# Side-chain preferences of a minibinder against carbonic anhydrase 1

The surface that the binder covers on carbonic anhydrase 1 from Escherichia coli O157:H7 is largely helical. Small hydrophobic side chains lie among charged ones, and a loop bearing tyrosine and proline adjoins them.

The target sequence is: MKEIIDGFLKFQREAFPKREALFKQLATQQSPRTLFISCSDSRLVPELVTQREPGDLFVIRNAGNIVPSYGPEPGGVSASVEYAVAALRVSDIVICGHSNCGAMTAIASCQCMDHMPAVSHWLRYADSARVVNEARPHSDLPSKAAAMVRENVIAQLANLQTHPSVRLALEEGRIALHGWVYDIESGSIAAFDGATRQFVPLAANPRVCAIPLRQPTAA

The starting design, a helical minibinder of 83 residues, is: MSFEEVRRKYNLDGNVDVMLNVIKRVGPLDELTDKDYELIAKYHRRVIKRLLDFVKRMGASEEDFLKFLERKTPEFFKEYLSQ

Structure prediction before any mutation:
Amino acid sequence: MKEIIDGFLKFQREAFPKREALFKQLATQQSPRTLFISCSDSRLVPELVTQREPGDLFVIRNAGNIVPSYGPEPGGVSASVEYAVAALRVSDIVICGHSNCGAMTAIASCQCMDHMPAVSHWLRYADSARVVNEARPHSDLPSKAAAMVRENVIAQLANLQTHPSVRLALEEGRIALHGWVYDIESGSIAAFDGATRQFVPLAANPRVCAIPLRQPTAA
Amino acid sequence: MSFEEVRRKYNLDGNVDVMLNVIKRVGPLDELTDKDYELIAKYHRRVIKRLLDFVKRMGASEEDFLKFLERKTPEFFKEYLSQ
Repeated sequence: MKEIIDGFLKFQREAFPKREALFKQLATQQSPRTLFISCSDSRLVPELVTQREPGDLFVIRNAGNIVPSYGPEPGGVSASVEYAVAALRVSDIVICGHSNCGAMTAIASCQCMDHMPAVSHWLRYADSARVVNEARPHSDLPSKAAAMVRENVIAQLANLQTHPSVRLALEEGRIALHGWVYDIESGSIAAFDGATRQFVPLAANPRVCAIPLRQPTAA
Repeated sequence: MSFEEVRRKYNLDGNVDVMLNVIKRVGPLDELTDKDYELIAKYHRRVIKRLLDFVKRMGASEEDFLKFLERKTPEFFKEYLSQ
């Protein structure tokens, strides 16, 4: 804990004063435009990767960057999605997976998760991705795990669309959905193109999205 | 709760649509193997059990849920689900 506390003290002395006007502005309000849903993996830091400041992102982090399908007993992730969409009125939702994901590797290799019953139960929200990935050929376990990461992002985008707040925002044409895979080694992002259903380099395709903003239906 | 209230409030249509969309993601229907159908059927049975248990817990009709599910399930896949 000493290093964490020393880091906080350094933040107070050096980092906070540089952003004092920003934090004063944020003291009574926030207006993030993006809901960013990523893995809890220590190597992925949403604000660092996106070069965003405090107040810019509404962030959800969990094992496997999972969004539960909207169901009978909505949990904390479902509540956070609803708040971001209905109350904060974000214009974009990003599901961001990453390379070398421990949860997706465990699924791809069919590892027994009985020693982690909460994790095992949680990862069932990736079952649709598992079924698709098992039905496809893979040359080795690393490539199977990498494909599992991509299929999981697609599955979580689908689960996200079961949420009534998200479905309403899509129908109103006020929200876009994005699927990303961050590569830890290169610092690059592959983005899911909903039109072709392929992942493409984000840097070369900065306008690509899973579901674009669209005009509301005529009413 | 009535079944139609549970269906609307908890978006059973969206949940079942996500479940069934796995068929399209696995591949062209004429290229699916018996192993592919078994994998999909096992996954579908697990999701259906979860949704049915919830419908019953809310006091809604199991029969209404099963009729709703049958209307949404493609005919060619019903054989595998009945196992």

All structures and outcomes here come from computation, and none is measured by experiment. Each trial makes one or more swaps in the best binder so far, called the reference.

## Trial 1. N15H+A41I

Asn15, in binder helix 2, only grazes the target's Ser69, Tyr70 and Thr162, while Ala41, in binder helix 3, has no lasting target contact. Together, the swaps improve predicted affinity, and the variant becomes the reference.

His15 rests against all three target residues and hydrogen-bonds to the backbone of Tyr70, whereas Ile41 stays off the target. The histidine ring is the likelier contributor, but this trial cannot separate the two swaps.

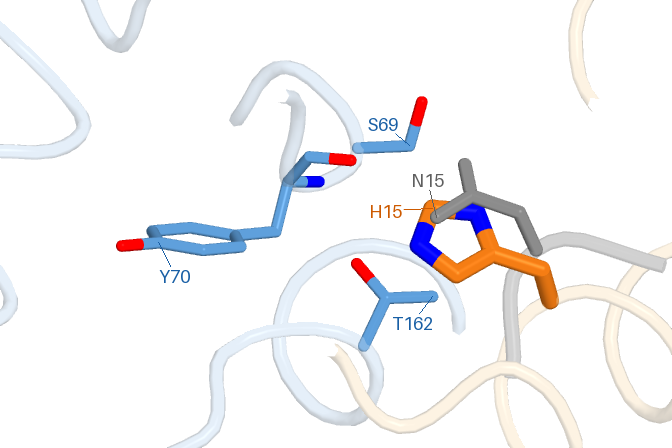
N15H beside the target's Ser69, Tyr70 and Thr162, with the old side chain gray, the new one orange and target residues blue. Each close-up shows one of several predicted models, with close polar atoms joined by dashes; the text follows the consensus of the predictions, so the two can differ.

## Trial 2. D36I

Asp36, in binder helix 3, lies against the target's Ala135. The D36I variant is predicted to perform about on par with the reference and is not kept.

Ile36 touches the target's Glu134 as well as Ala135, but contacts lapse elsewhere, including those of binder Val22 and Ile40 with target valines. The gain and losses may cancel.

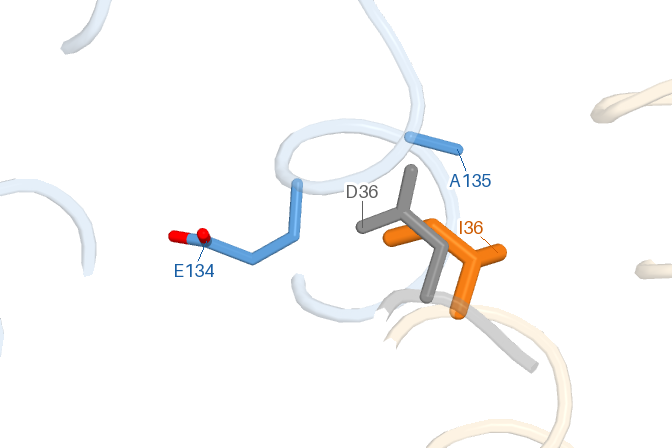
D36I with the target's Glu134 and Ala135.

## Trial 3. V18A

Val18, in binder helix 2, sits against the target's Ala158. Modelled binding improves with V18A, and the swap is carried forward.

Ala18 keeps the same partner, while binder Asn11 and Arg25 gain hydrogen bonds to the target backbone at Thr162 and Arg197, respectively. A smaller side chain may let the helix settle better, bringing polar groups within reach.

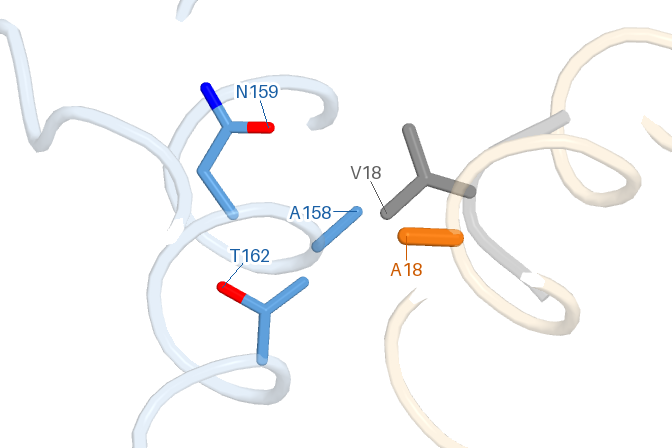
V18A with the target's Ala158, Asn159 and Thr162.

## Trial 4. F54M

Phe54, in binder helix 3, leans on the target's Pro72. The F54M variant slightly outperforms the reference in the predictions and replaces it.

Met54 still meets that proline, and binder Tyr10 gains contact with the target's Gly71 and Pro72. Flexible methionine perhaps leaves more room for the tyrosine than a rigid ring does.

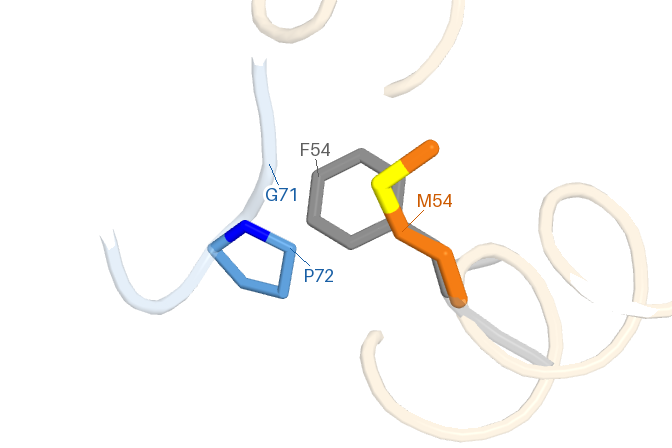
F54M with the target's Gly71 and Pro72.

## Trial 5. R57Y

Arg57, in binder helix 3, touches the target's Pro72 and forms a salt bridge with its Glu73. R57Y leaves predicted affinity about as it is, so the reference stands.

Tyr57 makes no consistent target contact, while a salt bridge appears between binder Asp13 and target Arg167. Either the original bridge contributes little, as is common for exposed ion pairs, or the new one compensates.

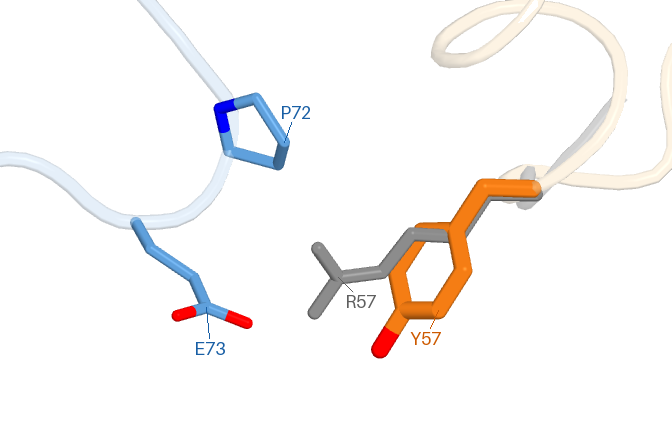
R57Y with the target's Pro72 and Glu73.

## Trial 6. N21R

Asn21, in binder helix 2, hydrogen-bonds to the target's Arg197. Against the target, the N21R variant is expected to perform much like the reference, and asparagine stays.

Arg21 bonds to the target's Gln161 instead, and binder Arg50 gains hydrogen bonds to the target backbone at Ser69 and Tyr70. These bring no evident benefit, possibly because polar groups must give up water to form them.

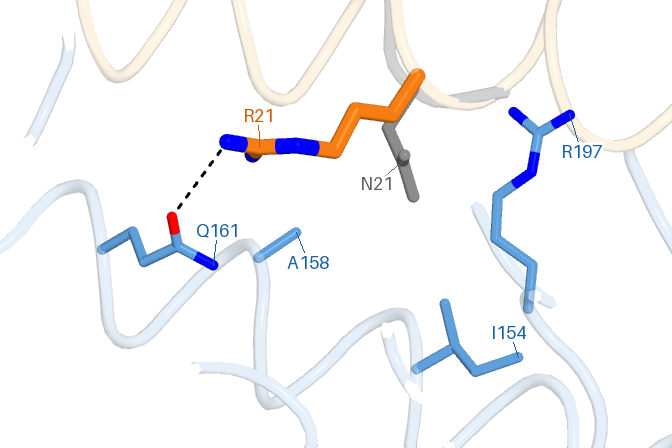
N21R with the target's Ile154, Ala158, Gln161 and Arg197.

## Trial 7. L39R

Leu39, in binder helix 3, contacts the target's Val131 and Glu134. Computed binding is improved in the L39R variant, which becomes the reference.

Arg39 preserves both contacts, although it approaches the like charge of the target's Arg130. Its long aliphatic stem plausibly stands in for leucine while its charge complements Glu134, though no salt bridge is seen.

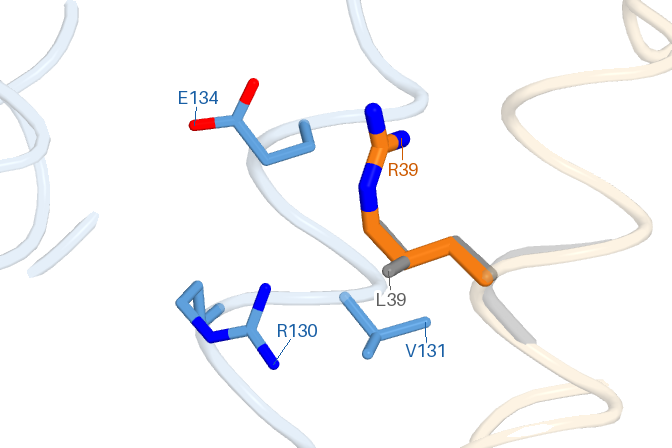
L39R with the target's Arg130, Val131 and Glu134.

## Trial 8. D36K

The binder's Asp36 rests on the target's Ala135. The D36K variant slightly underperforms the reference in the predictions and is set aside.

Lys36 keeps that contact and adds a hydrogen bond to the alanine's backbone, but binder Arg39 loses its contact with target Val131. A second positive charge one helical turn away may displace the arginine.

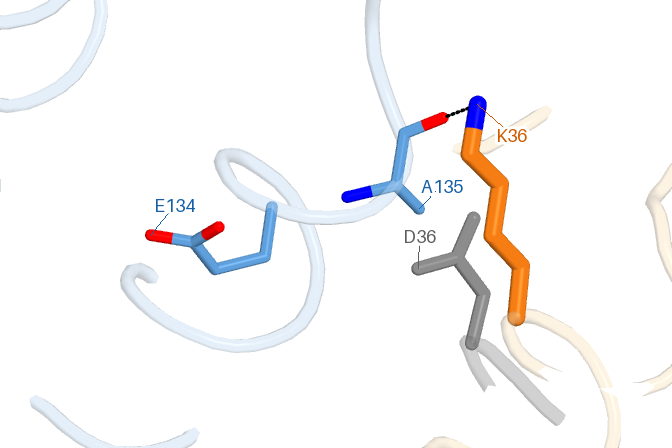
D36K with the target's Glu134 and Ala135.

## Trial 9. H15I

The binder's His15 lies against the target's Ser69, Tyr70 and Thr162 and hydrogen-bonds to the Tyr70 backbone. H15I greatly weakens predicted affinity, and histidine is retained.

Ile15 reaches only Thr162, and binder Asn11 loses its hydrogen bonds to the target backbone at Gln161 and Thr162. A branched, nonpolar side chain cannot replace the histidine's hydrogen bond and seems to disturb the neighbouring polar contacts too.

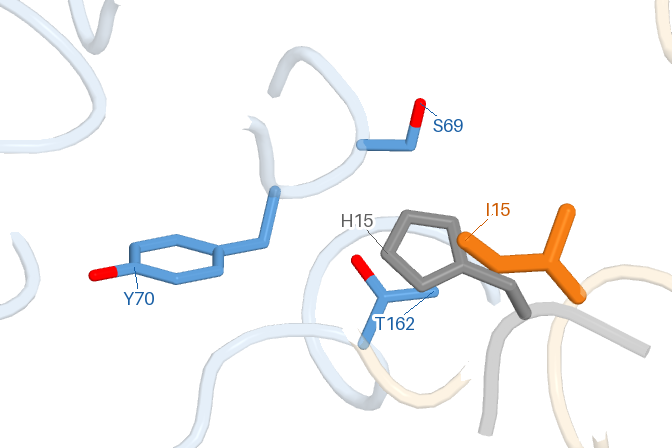
H15I with the target's Ser69, Tyr70 and Thr162.

## Trial 10. H15F+R39H

Binder His15 spans the target's Ser69, Tyr70 and Thr162, and binder Arg39 covers its Val131 and Glu134. The double variant is predicted to perform far worse than the reference and is dropped.

Phe15 touches the same three residues but lacks the hydrogen bond, while His39 merely brushes Val131. Ring packing alone may be insufficient at position 15, and histidine may be too short at 39, but either swap could account for the loss.

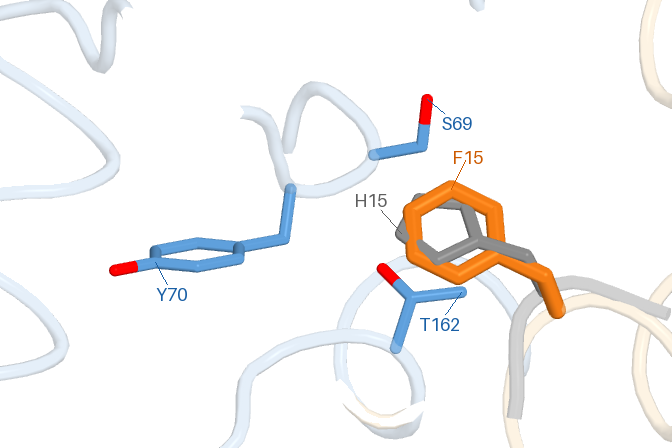
H15F with the target's Ser69, Tyr70 and Thr162.

## Trial 11. R57K

The binder's Arg57 pairs with the target's Glu73. Modelled binding is essentially unchanged by R57K, so arginine remains.

Lys57 forms the same salt bridge. Since tyrosine is also tolerated, this position appears to be permissive.

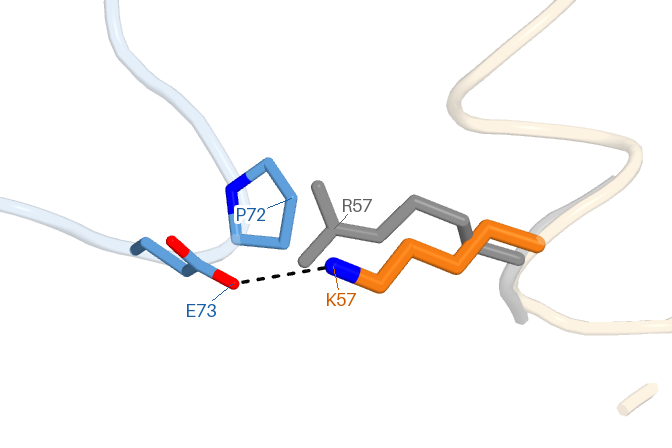
R57K with the target's Pro72 and Glu73.

## Trial 12. N11Q+R25Y

Asn11, in a binder loop, hydrogen-bonds to the target backbone at Gln161 and Thr162 and touches target Arg167. Arg25, in binder helix 2, lies across the target's Val132 and Ile154 and forms a salt bridge with its Glu151. The variant underperforms the reference by a wide predicted margin, and neither swap is kept.

Gln11 trades the backbone bonds for one to Arg167. Tyr25 keeps the hydrophobic contacts and adds the target's Phe192 and Arg197, but forfeits the salt bridge. Broader packing apparently fails to replace well-placed polar interactions, although each swap's share is unknown.

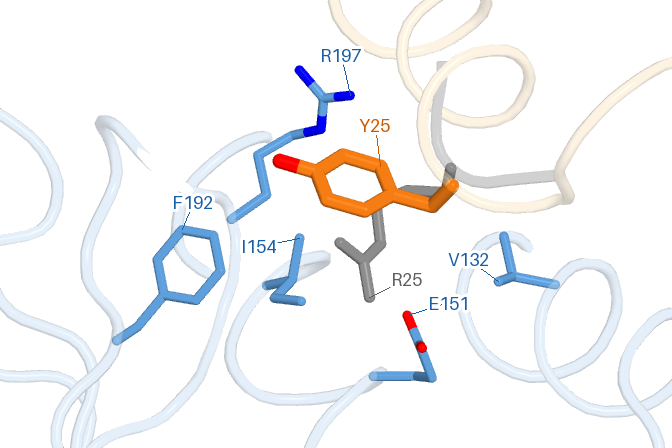
R25Y with the target's Val132, Glu151, Ile154, Phe192 and Arg197.

## Trial 13. M58L

Met58, in binder helix 3, makes only glancing contact with the target's Pro72. M58L leaves expected affinity about the same and is not adopted.

Leu58 has no stable target contact, which suggests that this position is too peripheral for the swap to matter.

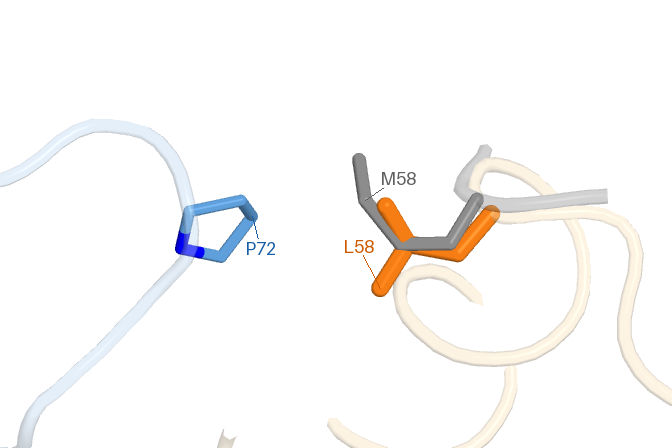
M58L with the target's Pro72.

## Trial 14. A18V

The binder's Ala18 touches the target's Ala158, and this swap restores the starting residue. The A18V variant is predicted to perform worse than the reference, so alanine stays.

Val18 meets the same partner, but binder Asn11 and Ile40 lose their packing against the target's Arg167 and Val131, respectively. As in trial 3, the extra bulk seems to hinder the fit elsewhere.

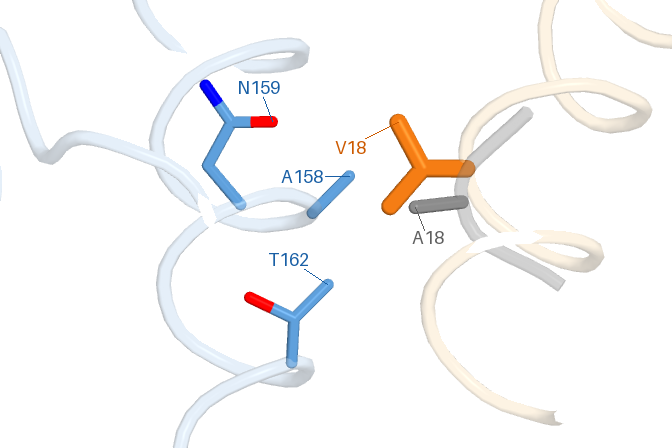
A18V with the target's Ala158, Asn159 and Thr162.

## Trial 15. R39D

The binder's Arg39 lies along the target's Val131 and Glu134, near its Arg130. Predicted binding is impaired by R39D, and the reference is retained.

Asp39 scarcely reaches Val131 and loses Glu134. Although a negative charge might suit Arg130, aspartate is probably too short to pack here and may be repelled by the glutamate.

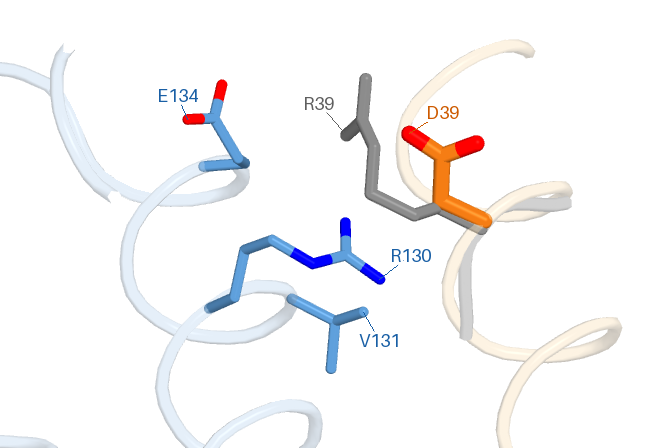
R39D with the target's Arg130, Val131 and Glu134.

## The final design and what the target favors

The best design carries N15H+V18A+L39R+A41I+F54M. It is predicted to bind far better than the start, and its interface is modelled with confidence.

Its sequence is: MSFEEVRRKYNLDGHVDAMLNVIKRVGPLDELTDKDYERIIKYHRRVIKRLLDMVKRMGASEEDFLKFLERKTPEFFKEYLSQ

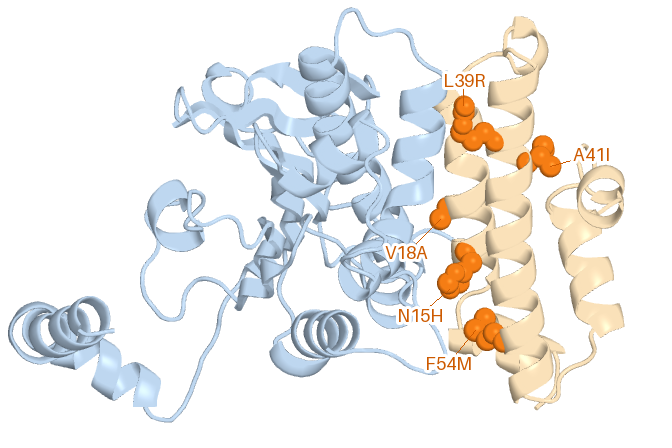
The whole final complex, with the target pale blue, the binder pale orange and side chains that differ from the start as orange spheres.

The predictions favor histidine at binder position 15, where it both packs against the target loop and bonds to the Tyr70 backbone. They also favor a small residue at 18, opposite target Ala158, and a long, positive one at 39, over target Val131 and Glu134. Methionine at 54 has a slight edge over phenylalanine beside target Pro72.

Binder Asn11 and Arg25, tested only together, appear worth preserving for their backbone hydrogen bonds and the salt bridge to target Glu151. Binder Val22, Val26, Ile40 and Tyr43 cover the target helix around Val131 and Val132, and binder Arg46 pairs with target Asp127, though no swap tests these. Binder positions 21, 57 and 58 tolerate the swaps tried without gaining from them.

The predictions weigh heavily against isoleucine at 15 and the pairs H15F+R39H and N11Q+R25Y, plainly against valine at 18 and aspartate at 39, and slightly against lysine at 36. Overall, they favor side chains that fit the available space and keep polar contacts aligned over those that simply add hydrophobic bulk.